Shaping a minibinder against a cupin domain protein

The target is a cupin domain protein from Eubacteriales: MDDLDIGSVLQASRGEKKISLRQLAERTGLTASMLSQIERNLVNPSINTLKVIAAALEIPMYKFFMGGGADKNLVVRRDARITLGRPEAEDIVYELLTANVSGSIEFCMMHIPAKNGSHNVESIHKGEEVAYVAQGKITVYINGAAYELETGDSVLIPPGSVHRWQNSADEEAQVLFAVTPPSF

The starting binder is a 65-residue minibinder: GRRALLEGIQYYKREIFLYQQMIAELESSPGAKSPSVQRMIRELEEMIERDRRPIRVLKRAVAAQ

Backbone model:
């Protein structure tokens, strides 16, 4: 029995919306037999199939992967962090520090490579951001103004601010940040 | 405008973020090695790569401002 329980999420979400298998089949273009097999975990659907089902149920597709475990876990262990934006040689690597994506606060660790000398394109999001430099030195540009930060410094990035991070130092910088509401 | 281009970039970064989280959940599952789960991971990786193209286009447009 696999730990991934797409079938239970499908059945619960369909039941909550009071939609029969036949009605969902009509909305998705899938057969009721196929939907029944998915609900019973007899088959794992393609991602495209899940996308079509999610649209018909008006739920986000990620719900099928976030089962009950996300709601029950309050702790993110250091060795179990989810890494986001797999490093290509030049990209900032992010680690998710919150237990799930459904909360009101995005909390992450940014790893900014040494001598990241190309200026990254600015970021913008509606949420208010606060950040803390856990390791190294970093420059943050907020609406064009430069602020040099060292280990232990913190900064507020107001909602909607255009901002970017630059590491001109010889060692990796690590920056904790929180955003509310989440960017994702 | 420049702001609209930056917002477009953020939109695609958000999609990539969510796909990466879905991959992480699949990779951590006991059934991760099964052909069906591996197919789902490859499909998500393709969707990520597809989203990188508009990010590159938008970044070039920002640079041209």
């Amino acid at each position: 029995m696999d730990d991934l329980d797409i079938g239970s999420v499908l059945q619960a979400s369909r039941g909550e919306k009071k939609i029969s298998l036949r009605q969902l089949a009509e909305r998705t273009g899938l057969t009721a037999s196929m939907l029944s097999q998915i609900e019973r975990n007899l088959v794992n659907p393609s991602i495209n199939t899940l996308k079509v089902i999610a649209a018909a149920l008006e739920i986000p597709m990620y719900k099928f992967f976030m089962g009950g475990g996300a709601d029950k876990n309050l702790v993110v262990r250091r060795d179990a962090r989810i890494t986001l934006g797999r490093p290509e040689a030049e990209d900032i690597v992010y680690e998710l520090l919150t237990a799930n994506v459904s909360g009101s606060i995005e909390f992450c660790m940014m790893h900014i490579p040494a001598k990241n000398g190309s200026h990254n394109v600015e970021s913008i999001h509606k949420g208010e951001e606060v950040a803390y430099v856990a390791q190294g030195k970093i420059t943050v540009y907020i609406n064009g103004a430069a602020y040099e930060l060292e280990t232990g410094d913190s900064v507020l990035i107001p909602p909607g601010s255009v901002h970017r991070w630059q590491n001109s130092a010889d060692e990796e910088a690590q920056v904790l940040f929180a955003v509310t509401p989440p960017s994702f | 405008g420049r702001r609209a281009l930056l917002e477009g970039i953020q939109y695609y970064k958000r999609e990539i973020f969510l796909y990466q989280q879905m991959i992480a959940e699949l990779e951590s599952s006991p059934g991760a090695k099964s052909p069906s789960v591996q197919r789902m991971i490859r499909e998500l990786e393709e969707m990520i790569e597809r989203d990188r193209r508009p990010i590159r286009v938008l970044k070039r447009a920002v640079a041209a401002q």

The binder lays two helices, joined by a loop, across the target. The middle of its first helix meets a hydrophobic patch formed by the target's helical residues M61, Y62, F65 and M66, along with loop residues such as L84, V101 and F184. Its second helix runs past the target's N44, I47 and K51. All structures and binding effects here are computed predictions, not laboratory results. Each mutant carries substitutions in the binder and is compared with the current lead, initially the starting design.

R3I/L26I is predicted to be harmless. Both positions lie in the first helix. I3 rests against the target's I124 as the arginine does, while I26 keeps leucine's contact with target F65 but loses L4. With no net gain, the starting design stays.

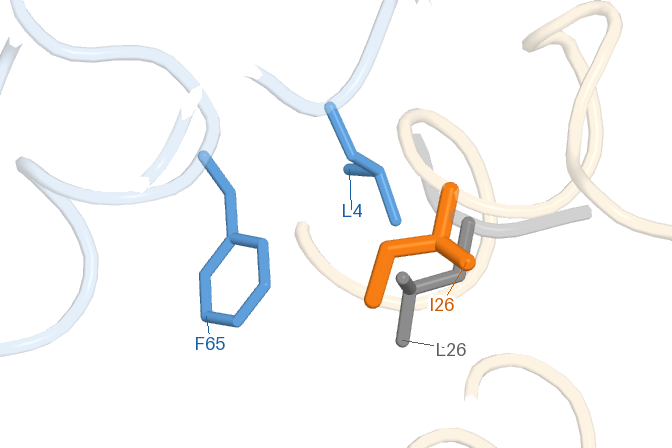
L26I beside target L4 and F65, with the old side chain in gray, the new one in orange and target residues in blue. Throughout, dashed lines are the polar contacts of just the one model drawn; the text counts only contacts that most of the models share.

Q20D leaves the modelled interface about as good as before. Glutamine, in the first helix, touches target L84 and hydrogen bonds to the backbone of G85. Aspartate gives up both for a salt bridge with target R86, apparently an even trade, and is not kept.

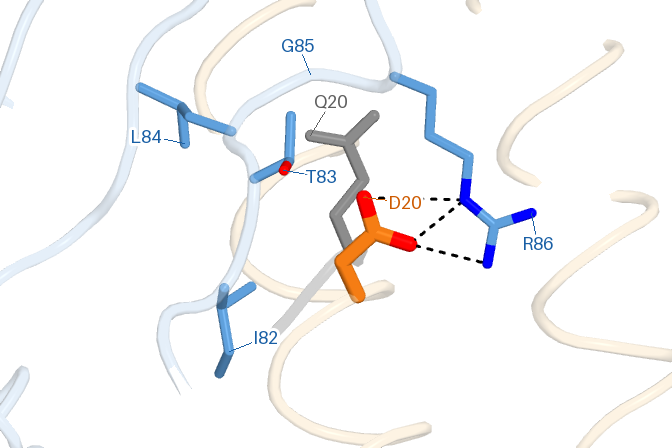
Q20D alongside the target loop from I82 to R86.

E7W/Q20I also comes out neutral. In the first helix, E7 only grazes target I124, whereas tryptophan spreads over I124, H125 and K126. Isoleucine at 20 still meets target L84, but its side chain cannot hydrogen bond to G85. The pair is set aside.

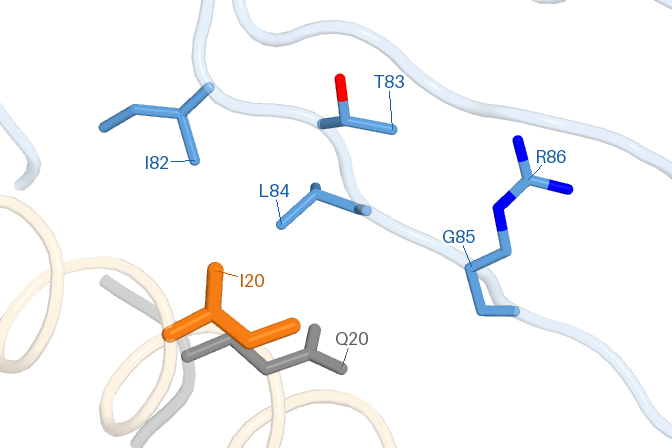
Q20I near target L84, G85 and R86.

With Q21Y, the modelled interface improves. Glutamine at this first-helix position leans on target M66. Tyrosine reaches the target's Y62, I82, L96, N100 and V101, and the binder's L18 gains a contact with V101 too. A large aromatic ring probably fills this mostly hydrophobic pocket better than a flexible, polar amide. This mutant becomes the current lead.

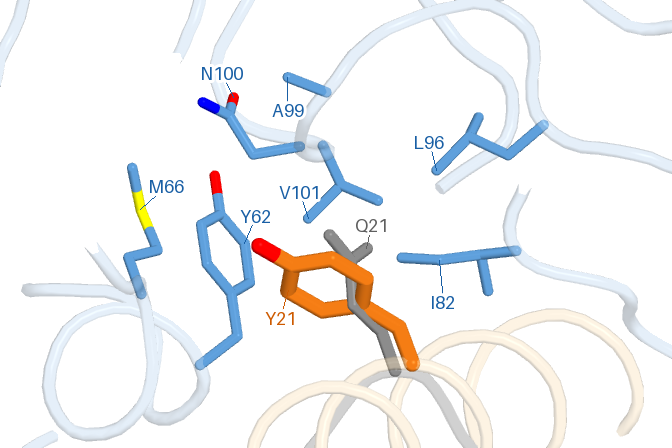
Q21Y among target Y62, M66, I82, L96, N100 and V101.

S28F is predicted to make little difference. At this position, late in the first helix, neither serine nor phenylalanine makes lasting contact with the target. The ring seems to have no surface to settle on, and serine stays.

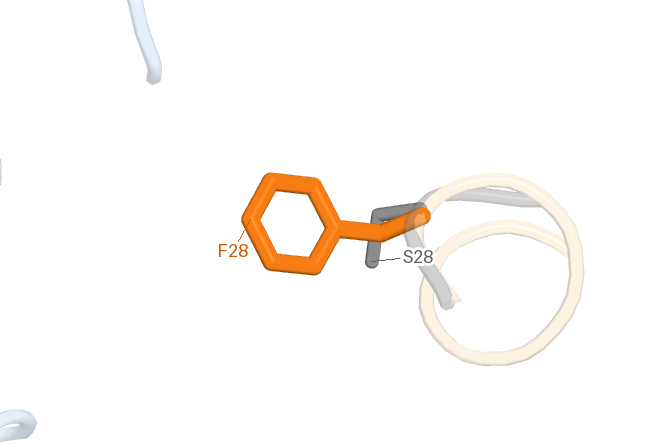
S28F, with no target residue close enough to be drawn.

R2D/Y21R is predicted to be harmful. Aspartate at the start of the first helix loses R2's salt bridge to target E122. Arginine at 21 touches target L96 and hydrogen bonds to the backbone of A99, but abandons Y62, I82, N100 and V101. A charged group likely suits that pocket poorly, though either substitution could account for the setback. The current lead keeps R2 and Y21.

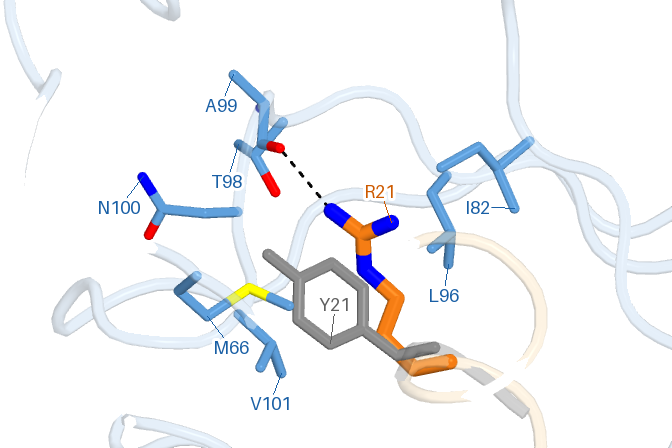
Y21R among target I82, L96, A99, N100 and V101.

For I16A/R39S, the prediction is essentially no change. Position 16, in the first helix, stays out of the interface with either residue. Serine at 39, in the second, drops arginine's hydrogen bond to the backbone of target N44, which suggests that bond contributes little. Neither substitution is adopted.

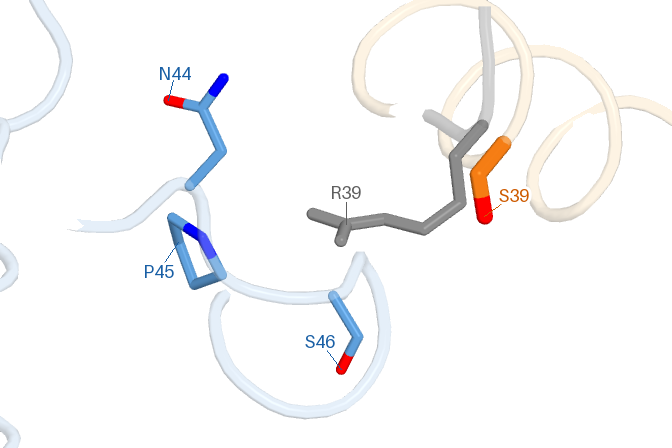
R39S opposite target N44, P45 and S46.

E25K/P30S is predicted to be helpful. Lysine in the first helix lies against target F65, just as glutamate does. In the loop, proline merely touches target D3, while serine hydrogen bonds to it through both backbone and side chain. Unlike proline, serine has a backbone NH and a hydroxyl to offer an acidic neighbor. The binder's M40 also shifts from target I6 to F65. The new bonds are a plausible explanation, but the charge reversal at 25 may matter too. Both substitutions join the current lead.

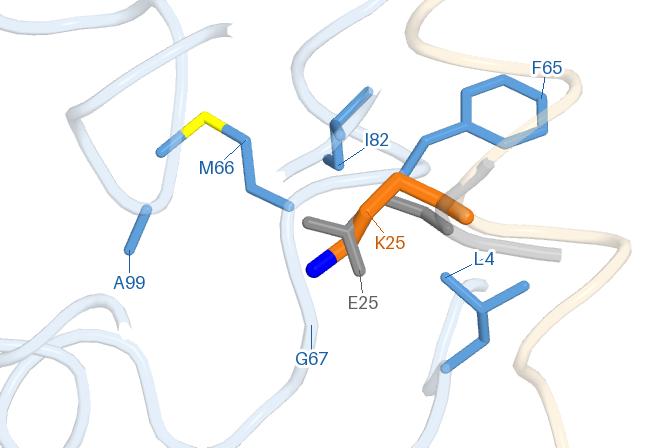
E25K near target L4, F65, M66 and I82.

The modelled interface holds steady with K13Q/E43R. Glutamine in the first helix removes a positive charge close to target R86, but also a contact with P87. In the second helix, arginine stays against target I47, exchanging glutamate's S46 contact and its bond to the I47 backbone for a hydrogen bond to N48. Gains and losses may cancel, and the current lead stands.

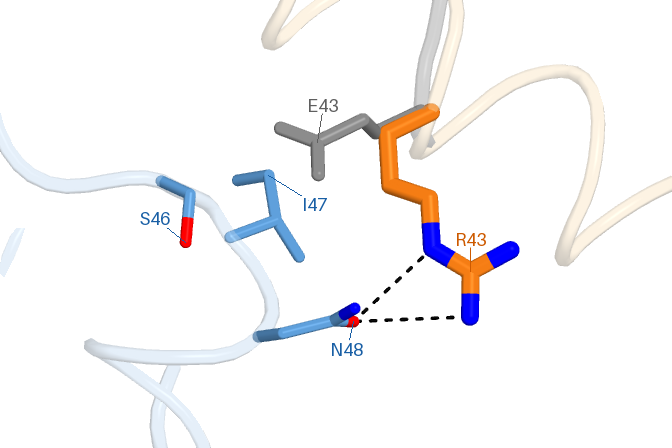
E43R beside target S46, I47 and N48.

S28R is predicted to be harmless. Where serine has no steady partner, arginine stretches to the backbone of target A80 and R81, forms hydrogen bonds there and rests on I82. These added contacts do not explain the flat result, and the substitution is not carried forward.

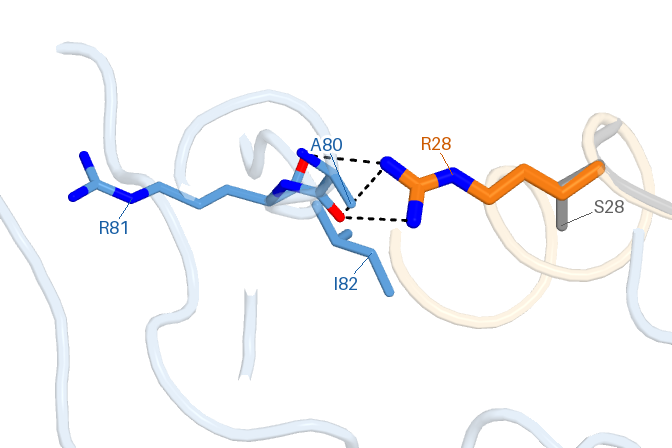
S28R with target A80, R81 and I82.

Q20L/S28R performs about as well as the current lead. Leucine replaces the hydrogen bond to target G85 with packing against L84 and R86, and R28 makes the same contacts as it does alone. Meanwhile, the binder's L18 and A24 lose touch with target V101 and I82, respectively. The pair is left behind.

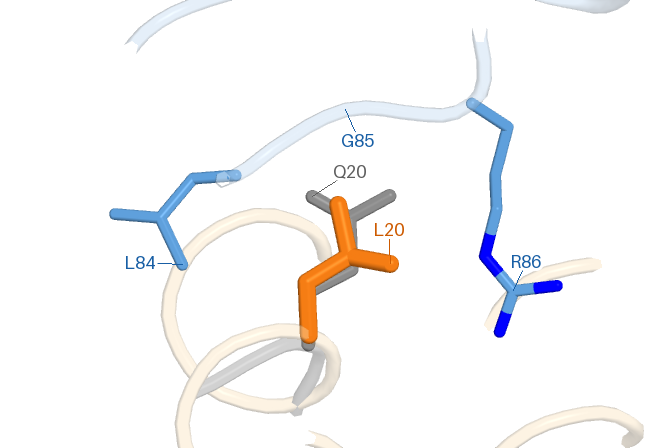
Q20L next to target L84, G85 and R86.

With M22R, the modelled interface deteriorates sharply. Methionine, in the first helix, nestles against the target's M61, Y62 and F65. Arginine keeps F65 but leaves the other two for L4, and the binder's K25 and L26 both lose F65 as well. The likely cause is that this patch favors a pliable nonpolar side chain, and burying a charge there is costly. M22 stays.

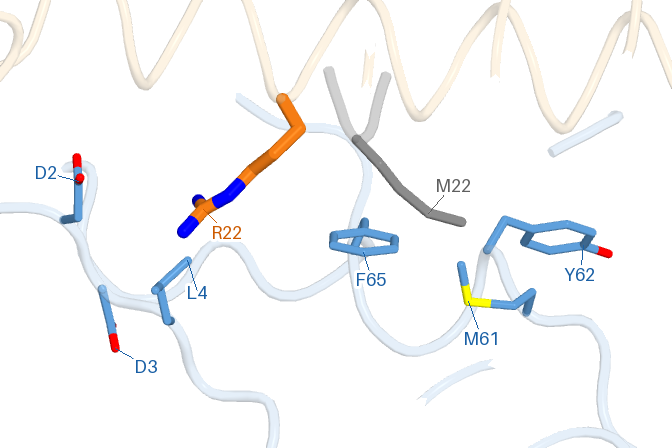
M22R among target L4, M61, Y62 and F65.

G31Q/M47D improves the modelled interface. In the loop, glycine has no stable contact, whereas glutamine hydrogen bonds to target N44. In the second helix, methionine's packing against target I47 and K51 gives way to a salt bridge between aspartate and K51. The binder's R50 now sits near that lysine too, so a negative charge may be especially welcome. Elsewhere, binder Y21 picks up target M66, and binder M40 regains target I6. The two substitutions cannot be credited separately, and both enter the current lead.

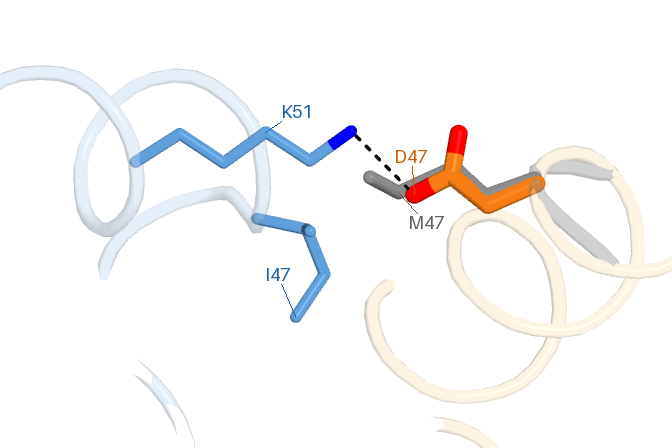
M47D beside target I47 and K51.

F17M is predicted to be neutral. Phenylalanine in the first helix spans target L84 and F184, while methionine touches only L84. Another hydrophobic residue seems adequate here, but it offers no advantage and F17 remains.

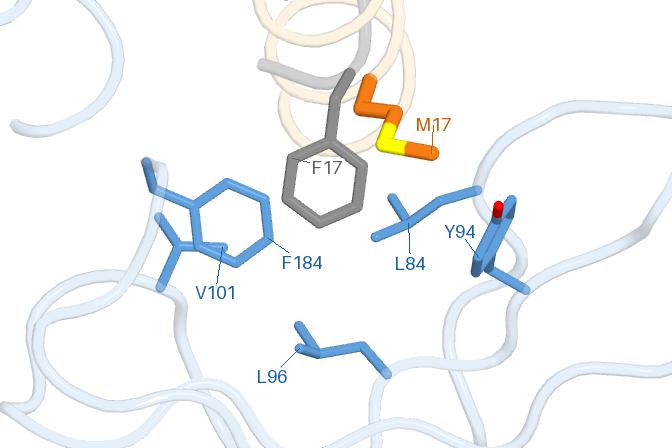
F17M near target L84, Y94, V101 and F184.

M22W/K25I is predicted to be very harmful. Tryptophan still meets target M61, Y62 and F65, and isoleucine still meets F65. The losses appear next door, where binder L18 parts from target Y62 and V101, and binder Y19 from target M61. The bulky ring may prop the helix away from a patch that methionine fits, although I25 could share the blame. Neither is kept.

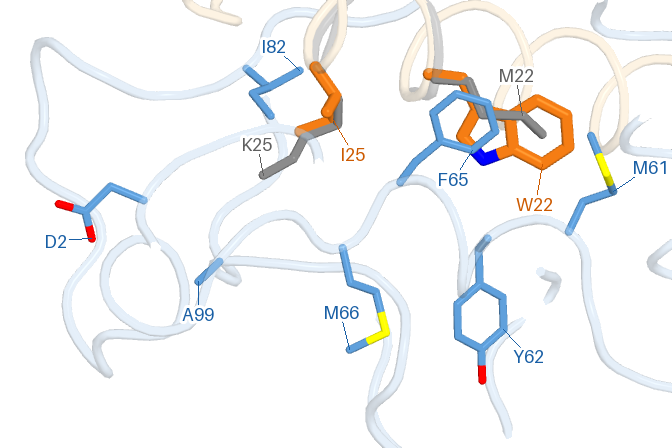
M22W/K25I with target M61, Y62, F65 and M66.

F17M/S28R leaves the prediction about where it is. Methionine keeps target L84 and swaps F184 for Y94, while arginine again bonds to the backbone of target A80 and R81. Binder Y21 and M40 lose target M66 and I6, respectively. The substitutions are neutral together as they are apart, and the current lead is unchanged.

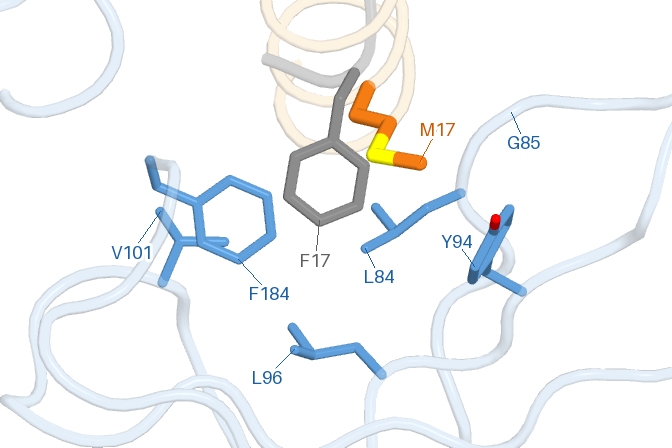
F17M among target L84, Y94, L96 and F184.

The best design overall carries Q21Y/E25K/P30S/G31Q/M47D. It is predicted to be far better than the start, and its interface is modelled with confidence.

Its sequence is: GRRALLEGIQYYKREIFLYQYMIAKLESSSQAKSPSVQRMIRELEEDIERDRRPIRVLKRAVAAQ

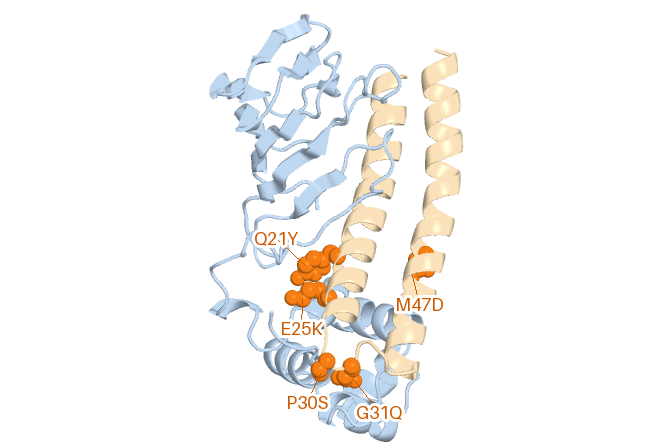
The final complex, with the target in pale blue, the binder in pale orange and side chains that differ from the start as orange spheres.

Against this target, the predictions favor a well-fitted hydrophobic center on the binder's first helix. That means tyrosine at 21 for the pocket around target Y62, I82, L96 and V101, and methionine at 22 against target M61, Y62 and F65, supported by binder L18, Y19 and a hydrophobic residue at 17. On the second helix, M40 and L44 cover target I47.

Around that center, they favor matched polar partners: binder S30 for target D3, introduced together with K25, and binder Q31 and D47 for target N44 and K51, also introduced as a pair. Binder positions 20 and 28 accept quite different side chains without benefit, so extra contacts alone are no assurance of progress. The predictions argue most clearly against arginine at 22. They also disfavor tryptophan at 22 combined with isoleucine at 25, and arginine at 21 combined with the loss of the salt bridge from binder R2 to target E122.